Fitting a nanobody to the helices of PTS lactose/cellobiose transporter subunit IIA

A helical surface that mixes acidic, neutral polar and hydrophobic side chains poses a chemical problem: a binder must cover the greasy parts while replacing the hydrogen bonds that buried polar groups would otherwise make with water. Here that surface belongs to PTS lactose/cellobiose transporter subunit IIA, from the Terrabacteria group.

Target sequence: MVDLQIENIMQIIANAGNAKSEGMEALQYAKKGEFTSAHEHLESANNSLTQAHNAQTKLLSEEASGTKFEVNLITIHSQDHLMNAITFIDLVTEIISILEEKKS

Starting nanobody (VHH): QVQLVESGGGLVQPGGSLRLSCAASGFNFKLYPMYWVRQPPGKGLEWVSGITSSKGTTIYADSVEGRFTIIRDNDKKMVYLQMTSLKTEDTAVYYCAKGSVFSEDGFLVYEGQGTQVTVSS

The predicted pose of the binder on its target:
């Protein structure tokens, strides 16, 4: 039987990691002034965050309907990954916006 | 400064349709994913839908999938929520939100005053 909690937790971790990787790529392209590539990588990062958010939303929905989840280190770790990735991408987005504005 | 202004709410019968609008300003709109959330009477905020910055990759809460459509117009800095086949449980204040940093519970950082949708016979 597939454990839905573990499946969603792994999706959060994997997608948060990919988002951070894509965000760093976007930043490197923006530093070179290659904003089309920067925007493409930023979009890929945001797609990954959307998937992580979907997995997080499924966990929240199940808890609201009465499912009791065990709080353990892996579950907590997934939340760390998600929050860090969200913060990182928000900052990268602002940096890219600043770099793009100064170029003009 | 970030501003989000929702509109288009109203009273509608079950099975009806509404289109909500959100006007955004004060940030580089095209770079950020955008979201709709809602607050049913006496309940907390509930995530509804999201859309990414470019190709329009969309996601929906299970309860609205197939009935609601999120759309963005980067040139006009607008986000829309096309709602069809409305049910009484869709009654809520609907908020537009910019992609955000805060909250393990999916709380929103930037939201407007919201727009009331009431689905009633």
């Amino acid at each position: 039987m597939v454990d839905l909690q573990i499946e969603n937790i792994m999706q959060i971790i994997a997608n948060a990691g990919n988002a951070k990787s894509e965000g760093m790529e976007a930043l490197q392209y923006a530093k070179k002034g290659e904003f089309t590539s920067a925007h493409e990588h930023l979009e890929s990062a945001n797609n990954s965050l959307t998937q992580a958010h979907n997995a997080q939303t499924k966990l929240l929905s199940e808890e609201a309907s009465g499912t009791k989840f065990e709080v353990n280190l892996i579950t907590i770790h997934s939340q760390d990954h998600l929050m860090n990735a969200i913060t990182f991408i928000d900052l990268v987005t602002e940096i890219i916006s600043i770099l793009e504005e100064k170029k003009s | 400064q970030v501003q989000l202004v929702e509109s288009g709410g109203g009273l509608v019968q079950p099975g009806g349709s509404l289109r909500l609008s959100c006007a955004a300003s004060g940030f580089n709109f095209k770079l950020y994913p955008m979201y709709w959330v809602r607050q049913p009477p006496g309940k907390g905020l509930e995530w509804v839908s999201g859309i990414t910055s470019s190709k329009g990759t969309t996601i929906y809460a299970d309860s609205v999938e197939g009935r609601f459509t999120i759309i963005r117009d980067n040139d006009k800095k607008m986000v829309y929520l096309q709602m069809t086949s409305l049910k009484t449980e869709d009654t809520a204040v609907y908020y537009c939100a910019k992609g955000s940093v805060f909250s393990e519970d999916g709380f929103l950082v930037y939201e407007g005053q919201g727009t009331q949708v009431t689905v009633s016979s």

All structures and outcomes here are computed, and none has been tested experimentally. Numbering runs sequentially along each chain and follows no antibody scheme. Each candidate adds nanobody mutations to the reference, the best design so far, and is compared with it. The starting nanobody is the first reference.

What happens when Y35->W is paired with V101->A?

Prediction: The modelled interaction gets weaker. In the reference, Y35 only grazes target T50, while V101 rests against target I86 and T87. The candidate cannot be placed reliably, so its contacts are unknown. Alanine may cover too little of that patch, or tryptophan may be too bulky.

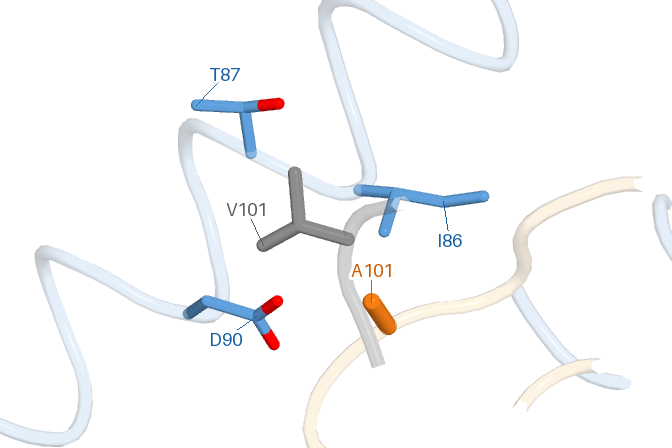
V101->A near target I86, T87 and D90, with the old side chain gray, the new one orange and target residues blue. Throughout, dashed lines are the polar contacts of just the one model drawn; the text follows the consensus of the predictions, so the two can differ.

How does the nanobody fare with S54->L and V101->G?

Prediction: The pair is expected to diminish binding. Binder S54 hydrogen-bonds to target E43 through both backbone and side chain. Leucine lacks the hydroxyl, and glycine removes the side chain lying against target I86 and T87. With no dependable structure, either loss could be responsible.

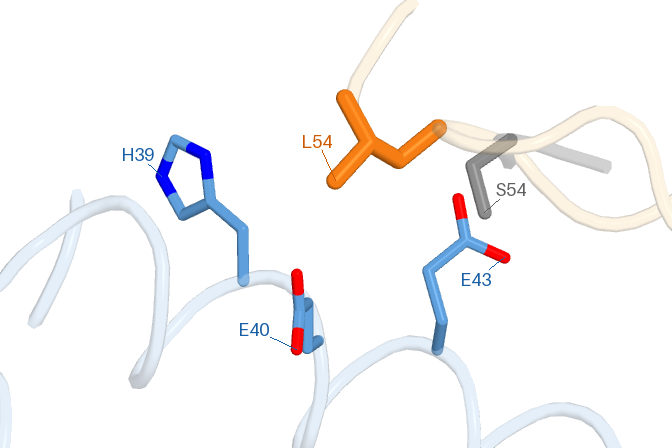
S54->L beside target H39, E40 and E43.

What follows from N28->L with S100->G?

Prediction: Computed binding weakens, and the nanobody's position becomes uncertain. Leucine cannot reproduce the hydrogen bond from N28 to target S97. Binder S100 merely brushes target I86 and D90, although glycine there might loosen the loop.

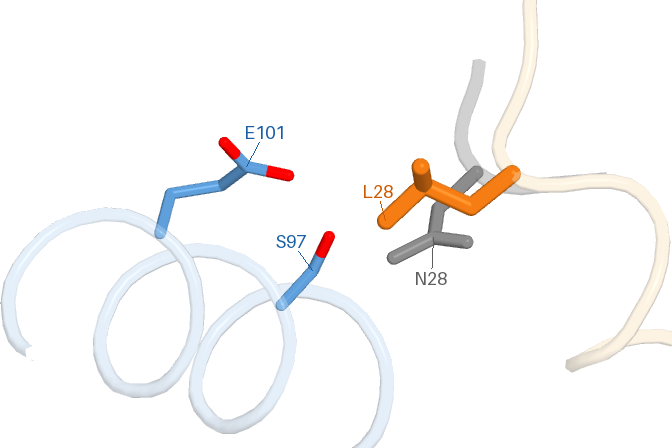
N28->L near target S97 and E101.

What is the effect of V101->Y and F107->Y?

Prediction: The tyrosines weaken the modelled interaction, and no clear binding mode emerges. Binder F107 has no lasting target contact to lose. A large ring may fit poorly where V101 meets target I86 and T87, but neither mutation is tested alone.

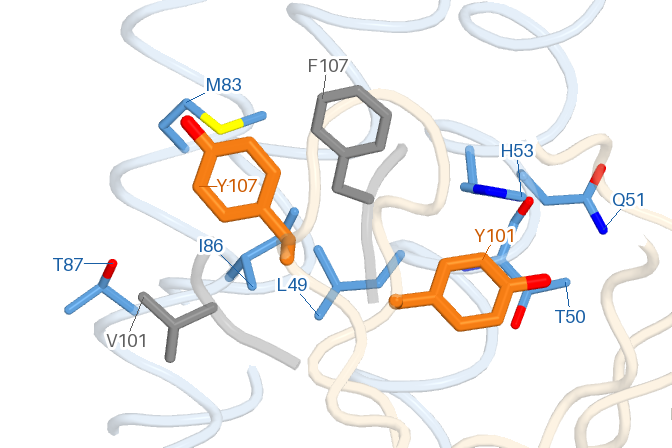
V101->Y and F107->Y overlaid on the reference pose, with target residues including H53, M83, I86 and T87.

How do N28->T, I59->T and S100->N act together?

Prediction: They diminish predicted binding. The threonines shorten the side chain that hydrogen-bonds to target S97 and trim the hydrophobic surface against target T50. Either could matter, as could the asparagine near target D90, but the complex is too uncertain to tell.

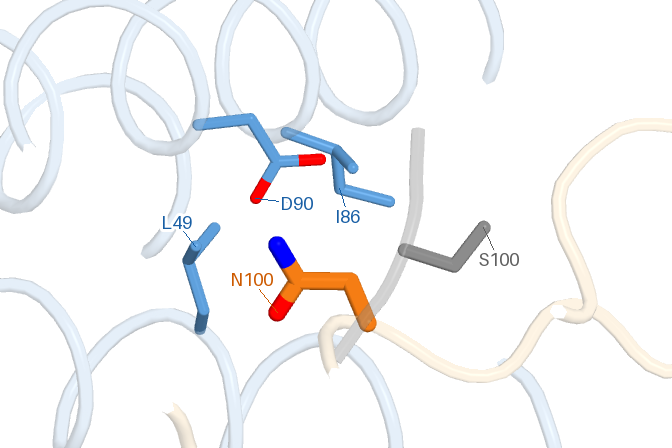
S100->N overlaid on the reference pose, near target L49, I86 and D90.

What comes of combining S53->A with V101->Y?

Prediction: The modelled interaction is weaker, with no trustworthy placement. Alanine removes a hydroxyl that bonds to target E43, and tyrosine again adds bulk beside target I86. Lost hydrogen bonding and crowding are both plausible causes.

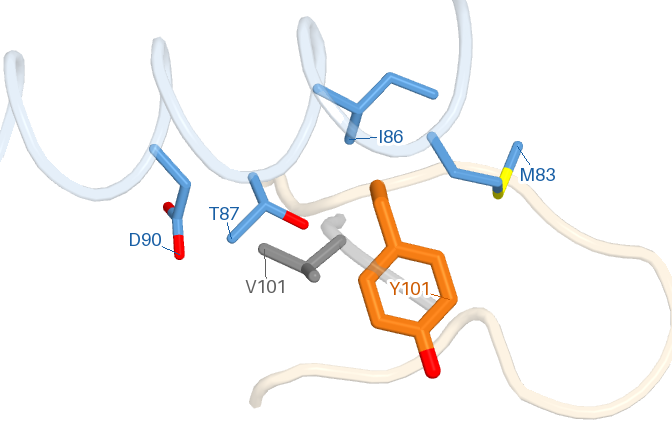
V101->Y among target M83, I86, T87 and D90.

Where do S54->L, G56->R and S100->R leave the design?

Prediction: This set is expected to boost binding, and the candidate becomes the reference. Binder L54 keeps the backbone hydrogen bond to target E43 and lies against target H39, E40 and E43. Where G56 had no stable contact, R56 forms a salt bridge with target E40, leans on E43 and makes a backbone hydrogen bond with it. Binder R100 turns a glancing contact with target D90 into a salt bridge.

Elsewhere, binder K30 gains a backbone hydrogen bond to target H39, and binder L31 and T52 reach target I96 and N46, respectively. Matching arginines to acids is a plausible source of the gain, though no mutation is isolated. S54->L also appeared in a losing pair, so its company seems to matter.

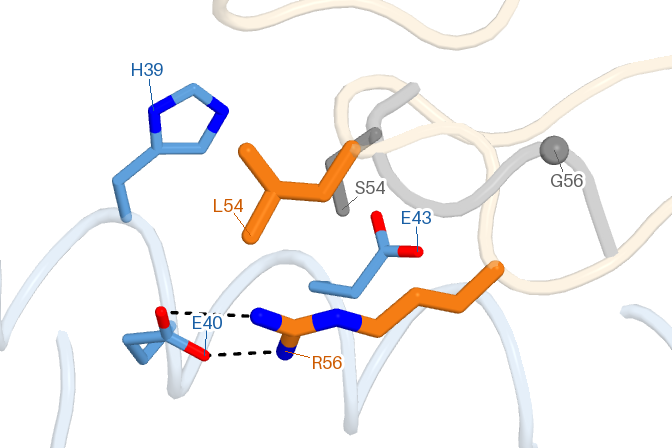
S54->L and G56->R with target H39, E40 and E43.

What do L31->I and S53->L do to this reference?

Prediction: The modelled interaction gets stronger, and both mutations are carried forward. Binder I31 keeps target H39, I96 and S97 as neighbors and exchanges L42 for T93. Binder L53 gives up serine's side-chain hydrogen bonds to target H39 and E43, keeps the backbone bond to E43, and covers H39, L42 and E43. The new hydrophobic fit appears to outweigh those losses, along with the contacts that binder K30 and L54 lose with target H39.

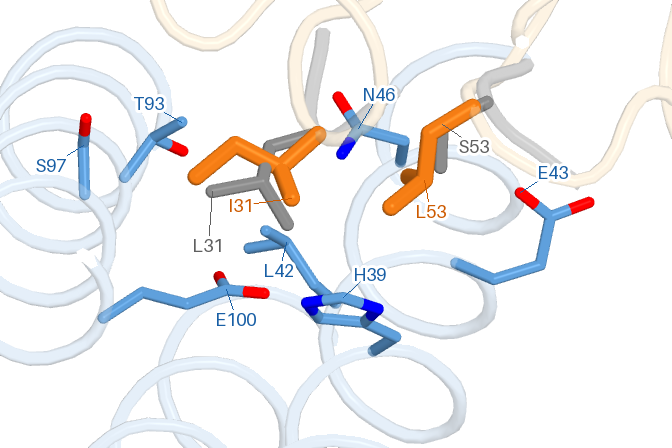
L31->I and S53->L with target residues including H39, L42, E43, T93 and S97.

How does a candidate with V101->G and E104->R compare?

Prediction: Computed binding is essentially unchanged, so the reference stays. Neither position holds a steady target contact before or after. Binder V101 no longer sits against target I86 as it did at the start, which may explain why its side chain now seems dispensable.

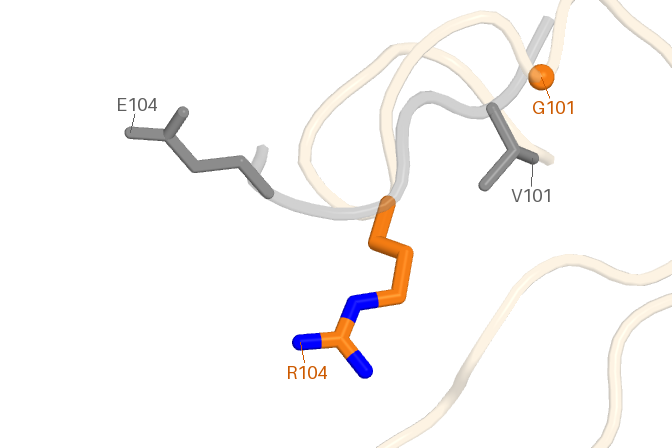
E104->R and V101->G, with the old binder overlaid on the new pose and no target residue near enough to draw.

What results from T52->L and L54->Y?

Prediction: The modelled interaction gets much weaker, and the candidate has no reliable placement. Binder T52 hydrogen-bonds to target E43 and touches N46, while binder L54 lies along target E40 and E43. Leucine cannot supply threonine's hydroxyl, and both larger side chains may crowd this closely fitted loop.

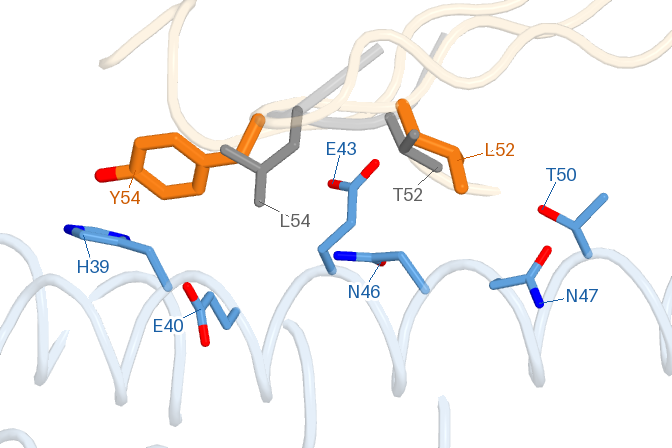
T52->L and L54->Y with target residues including E40, E43 and N46.

What if the same loop receives T52->S, L53->S and L54->V?

Prediction: These mutations are expected to diminish binding sharply. The binding mode is unresolved, but all three side chains shrink, plausibly uncovering target H39, L42 and E43. Keeping a hydroxyl at binder position 52 is not enough in this combination.

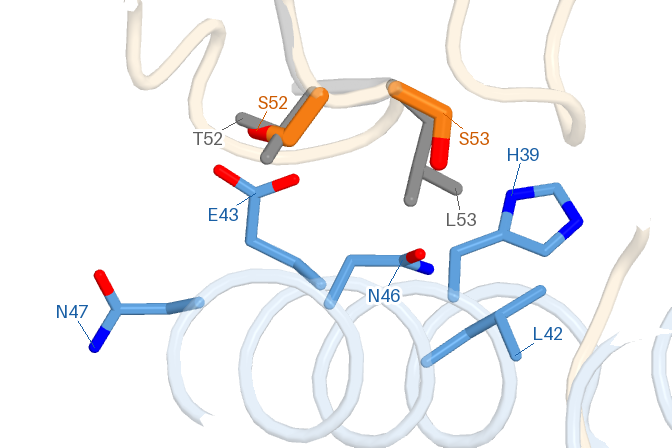
T52->S and L53->S overlaid on the reference pose, near target H39, L42, E43, N46 and N47.

How does the interface respond to T52->S, R56->G and F107->Y?

Prediction: Modelled binding is far weaker. Binder S52 only skims target E43, N46 and N47, without threonine's hydrogen bond. Binder G56 loses the salt bridge to target E40 and nearly all contact with E43, and Y107 loses a faint touch on target M83.

The changes spread: binder K30, I31 and L53 part from target E100, I96 and H39, respectively. New contacts, including a backbone hydrogen bond from binder F102 to target H53, do not compensate. A loosened hold around target E40 and E43 is the likeliest explanation.

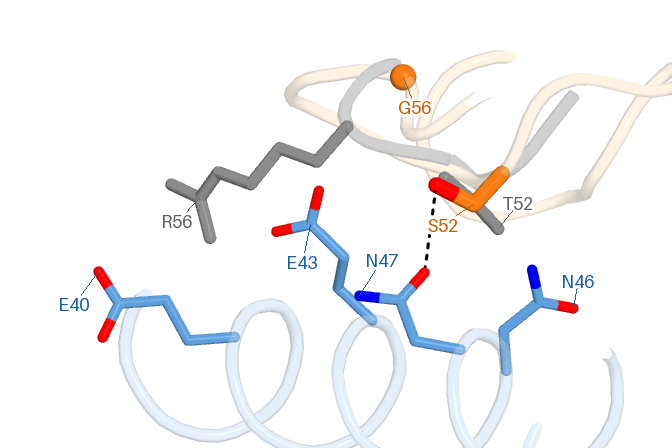
T52->S and R56->G with target E40, E43, N46 and N47.

What happens when L54->S and R100->S restore two starting residues?

Prediction: The modelled interaction weakens greatly, leaving no well-defined complex. In the current reference, R100 hydrogen-bonds to target N46 and lies across L49 and I86, in place of its earlier salt bridge. Serine is probably too short for that role, and at binder position 54 it offers less surface to target E40 and E43.

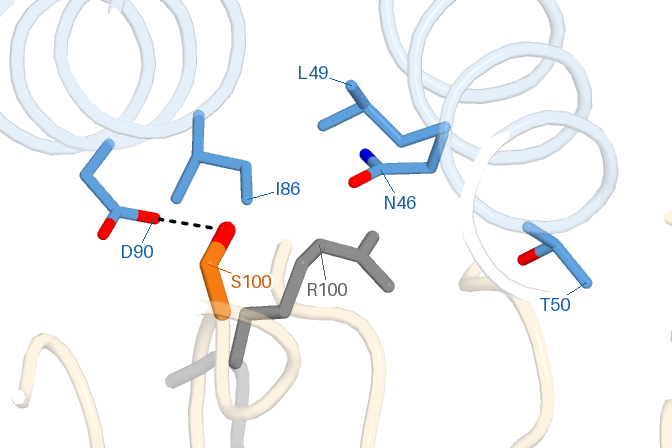
R100->S near target N46, L49, T50, I86 and D90.

How do L54->Y, K55->D and R100->H fare?

Prediction: A large drop in binding is predicted, with the geometry in doubt. Binder K55 lightly touches target E43, so aspartate there could be repelled. Histidine lacks arginine's reach toward target N46, L49 and I86, and tyrosine may not fit leucine's space.

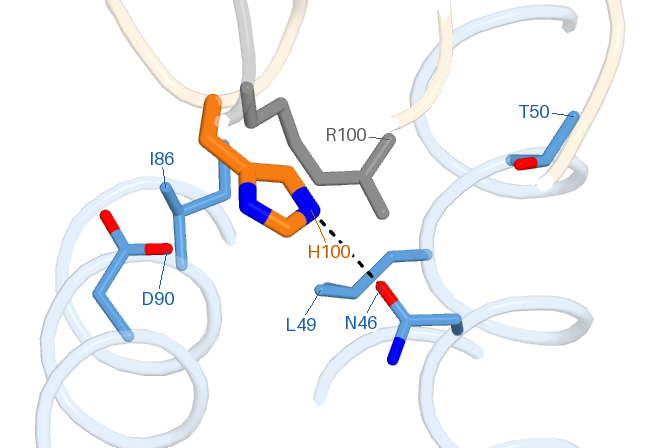
R100->H near target N46, L49, T50, I86 and D90.

What is the outcome of T52->K, L54->N and K98->Y?

Prediction: The trio greatly diminishes computed binding, and the new contacts cannot be established. Lysine may be too long for threonine's place beside target E43 and N46, despite its complementary charge. The candidate also makes binder position 54 polar and removes a positive charge near target E94.

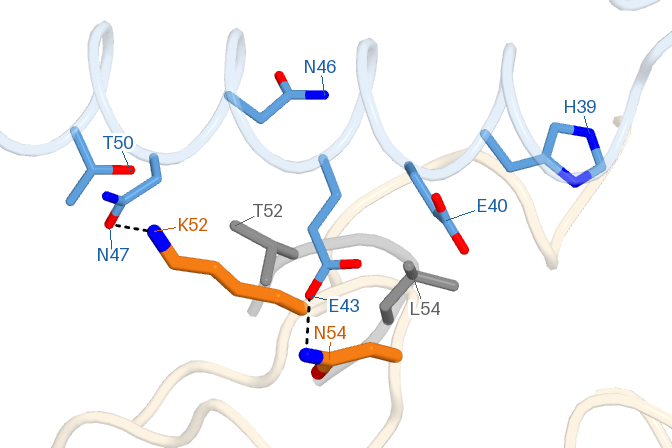
T52->K and L54->N with target residues including E40, E43 and N46.

What do Y32->H, R56->K and F102->S bring?

Prediction: The modelled interaction becomes much weaker. Binder K56 preserves arginine's contacts with target E40 and E43, including the salt bridge. Binder H32 still meets target T93 but loses the hydrogen bond to E94, and S102 gives up phenylalanine's contact with target I86. This points toward the two aromatic positions, without proving lysine harmless.

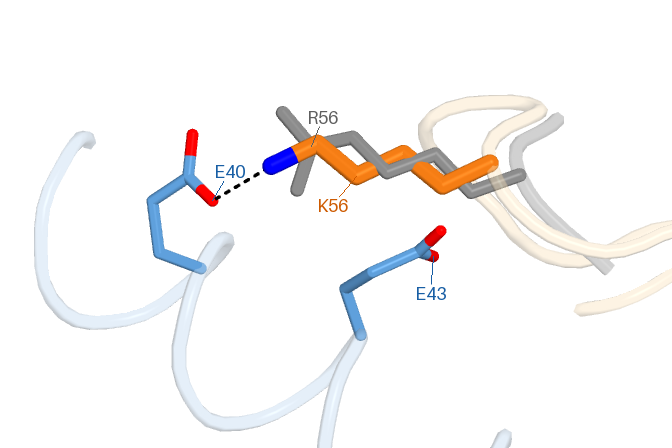
R56->K beside target E40 and E43.

How does N28->D combine with L54->I?

Prediction: Expected binding falls steeply, and no credible arrangement is found. Binder N28 now hydrogen-bonds to target E100, so aspartate would bring like charges together. Isoleucine stays hydrophobic, but its branch near the backbone might disturb the loop at target E43.

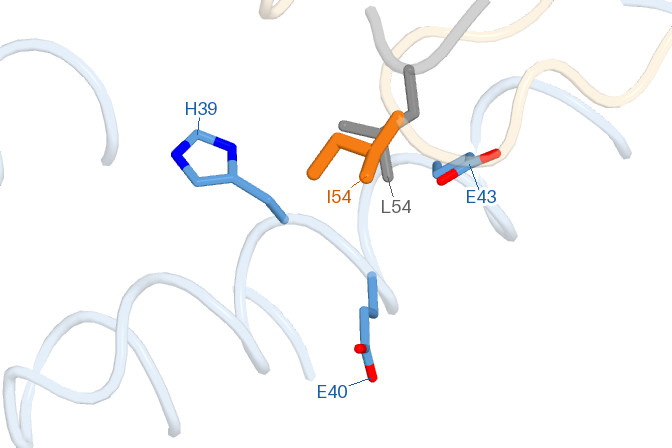
L54->I beside target H39, E40 and E43.

What about N28->Y with R100->N?

Prediction: Together they are expected to diminish binding severely. Tyrosine may be too large to preserve the hydrogen bond to target E100, and asparagine too short to span target N46, L49 and I86. These inferences rest on the reference, since the candidate's placement is uncertain.

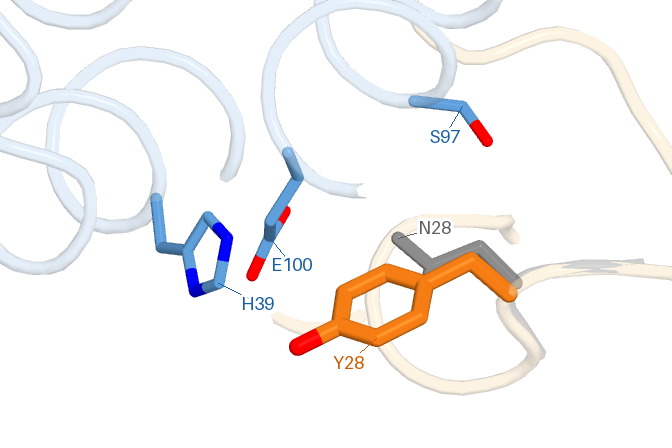
N28->Y overlaid on the reference pose, near target H39, S97 and E100.

What changes with S103->L and D105->H?

Prediction: The modelled interaction gets stronger, and both mutations are kept. Binder S103 had no persistent partner, whereas L103 settles against target H53 and Q56. Binder D105 only brushed target M83, and H105 makes no lasting contact. Leucine's added contact surface is the likelier cause, though removing a negative charge could also help.

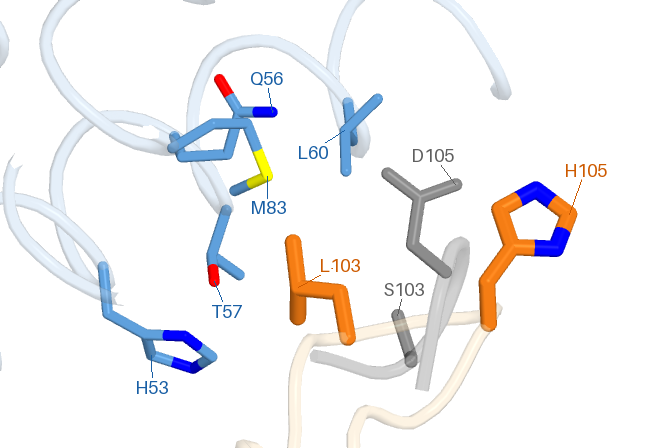
S103->L and D105->H with target H53, Q56, T57, L60 and M83.

This candidate is the best overall, with far stronger predicted binding than the start and a confidently modelled interface. It carries L31->I, S53->L, S54->L, G56->R, S100->R, S103->L and D105->H.

Final sequence: QVQLVESGGGLVQPGGSLRLSCAASGFNFKIYPMYWVRQPPGKGLEWVSGITLLKRTTIYADSVEGRFTIIRDNDKKMVYLQMTSLKTEDTAVYYCAKGRVFLEHGFLVYEGQGTQVTVSS

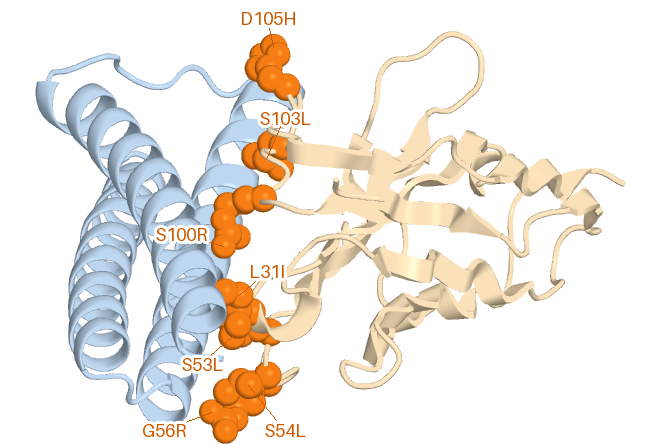
The final complex, with the target pale blue, the binder pale orange and side chains that differ from the start as orange spheres.

The predictions favor a binder whose loop closely surrounds target E43. That means a small hydrogen-bonding threonine at binder position 52, leucines at 53 and 54 to cover target H39, E40, L42 and E43, and a long positive side chain at 56 to pair with target E40. They also favor arginine at binder position 100, whose polar tip and long stem suit target N46, L49 and I86, with hydrophobic F102 against target I86 and L103 against target H53 and Q56.

Along the target helix running from T93 to E100, the favored binder offers hydrophobic I31, aromatic and hydrogen-bonding Y32, neutral polar N28, and lysines at 30 and 98 for target E100 and E94. Binder P33, W47, T57 and I59 cover the target stretch from N46 to H53.

The predictions disfavor combinations that resize binder T52, replace L54, shorten R100, strip the side chain from position 56, replace Y32 and F102, or put acids beside target glutamates. Because every candidate carries several mutations, these preferences are firmer for the combinations than for any single residue.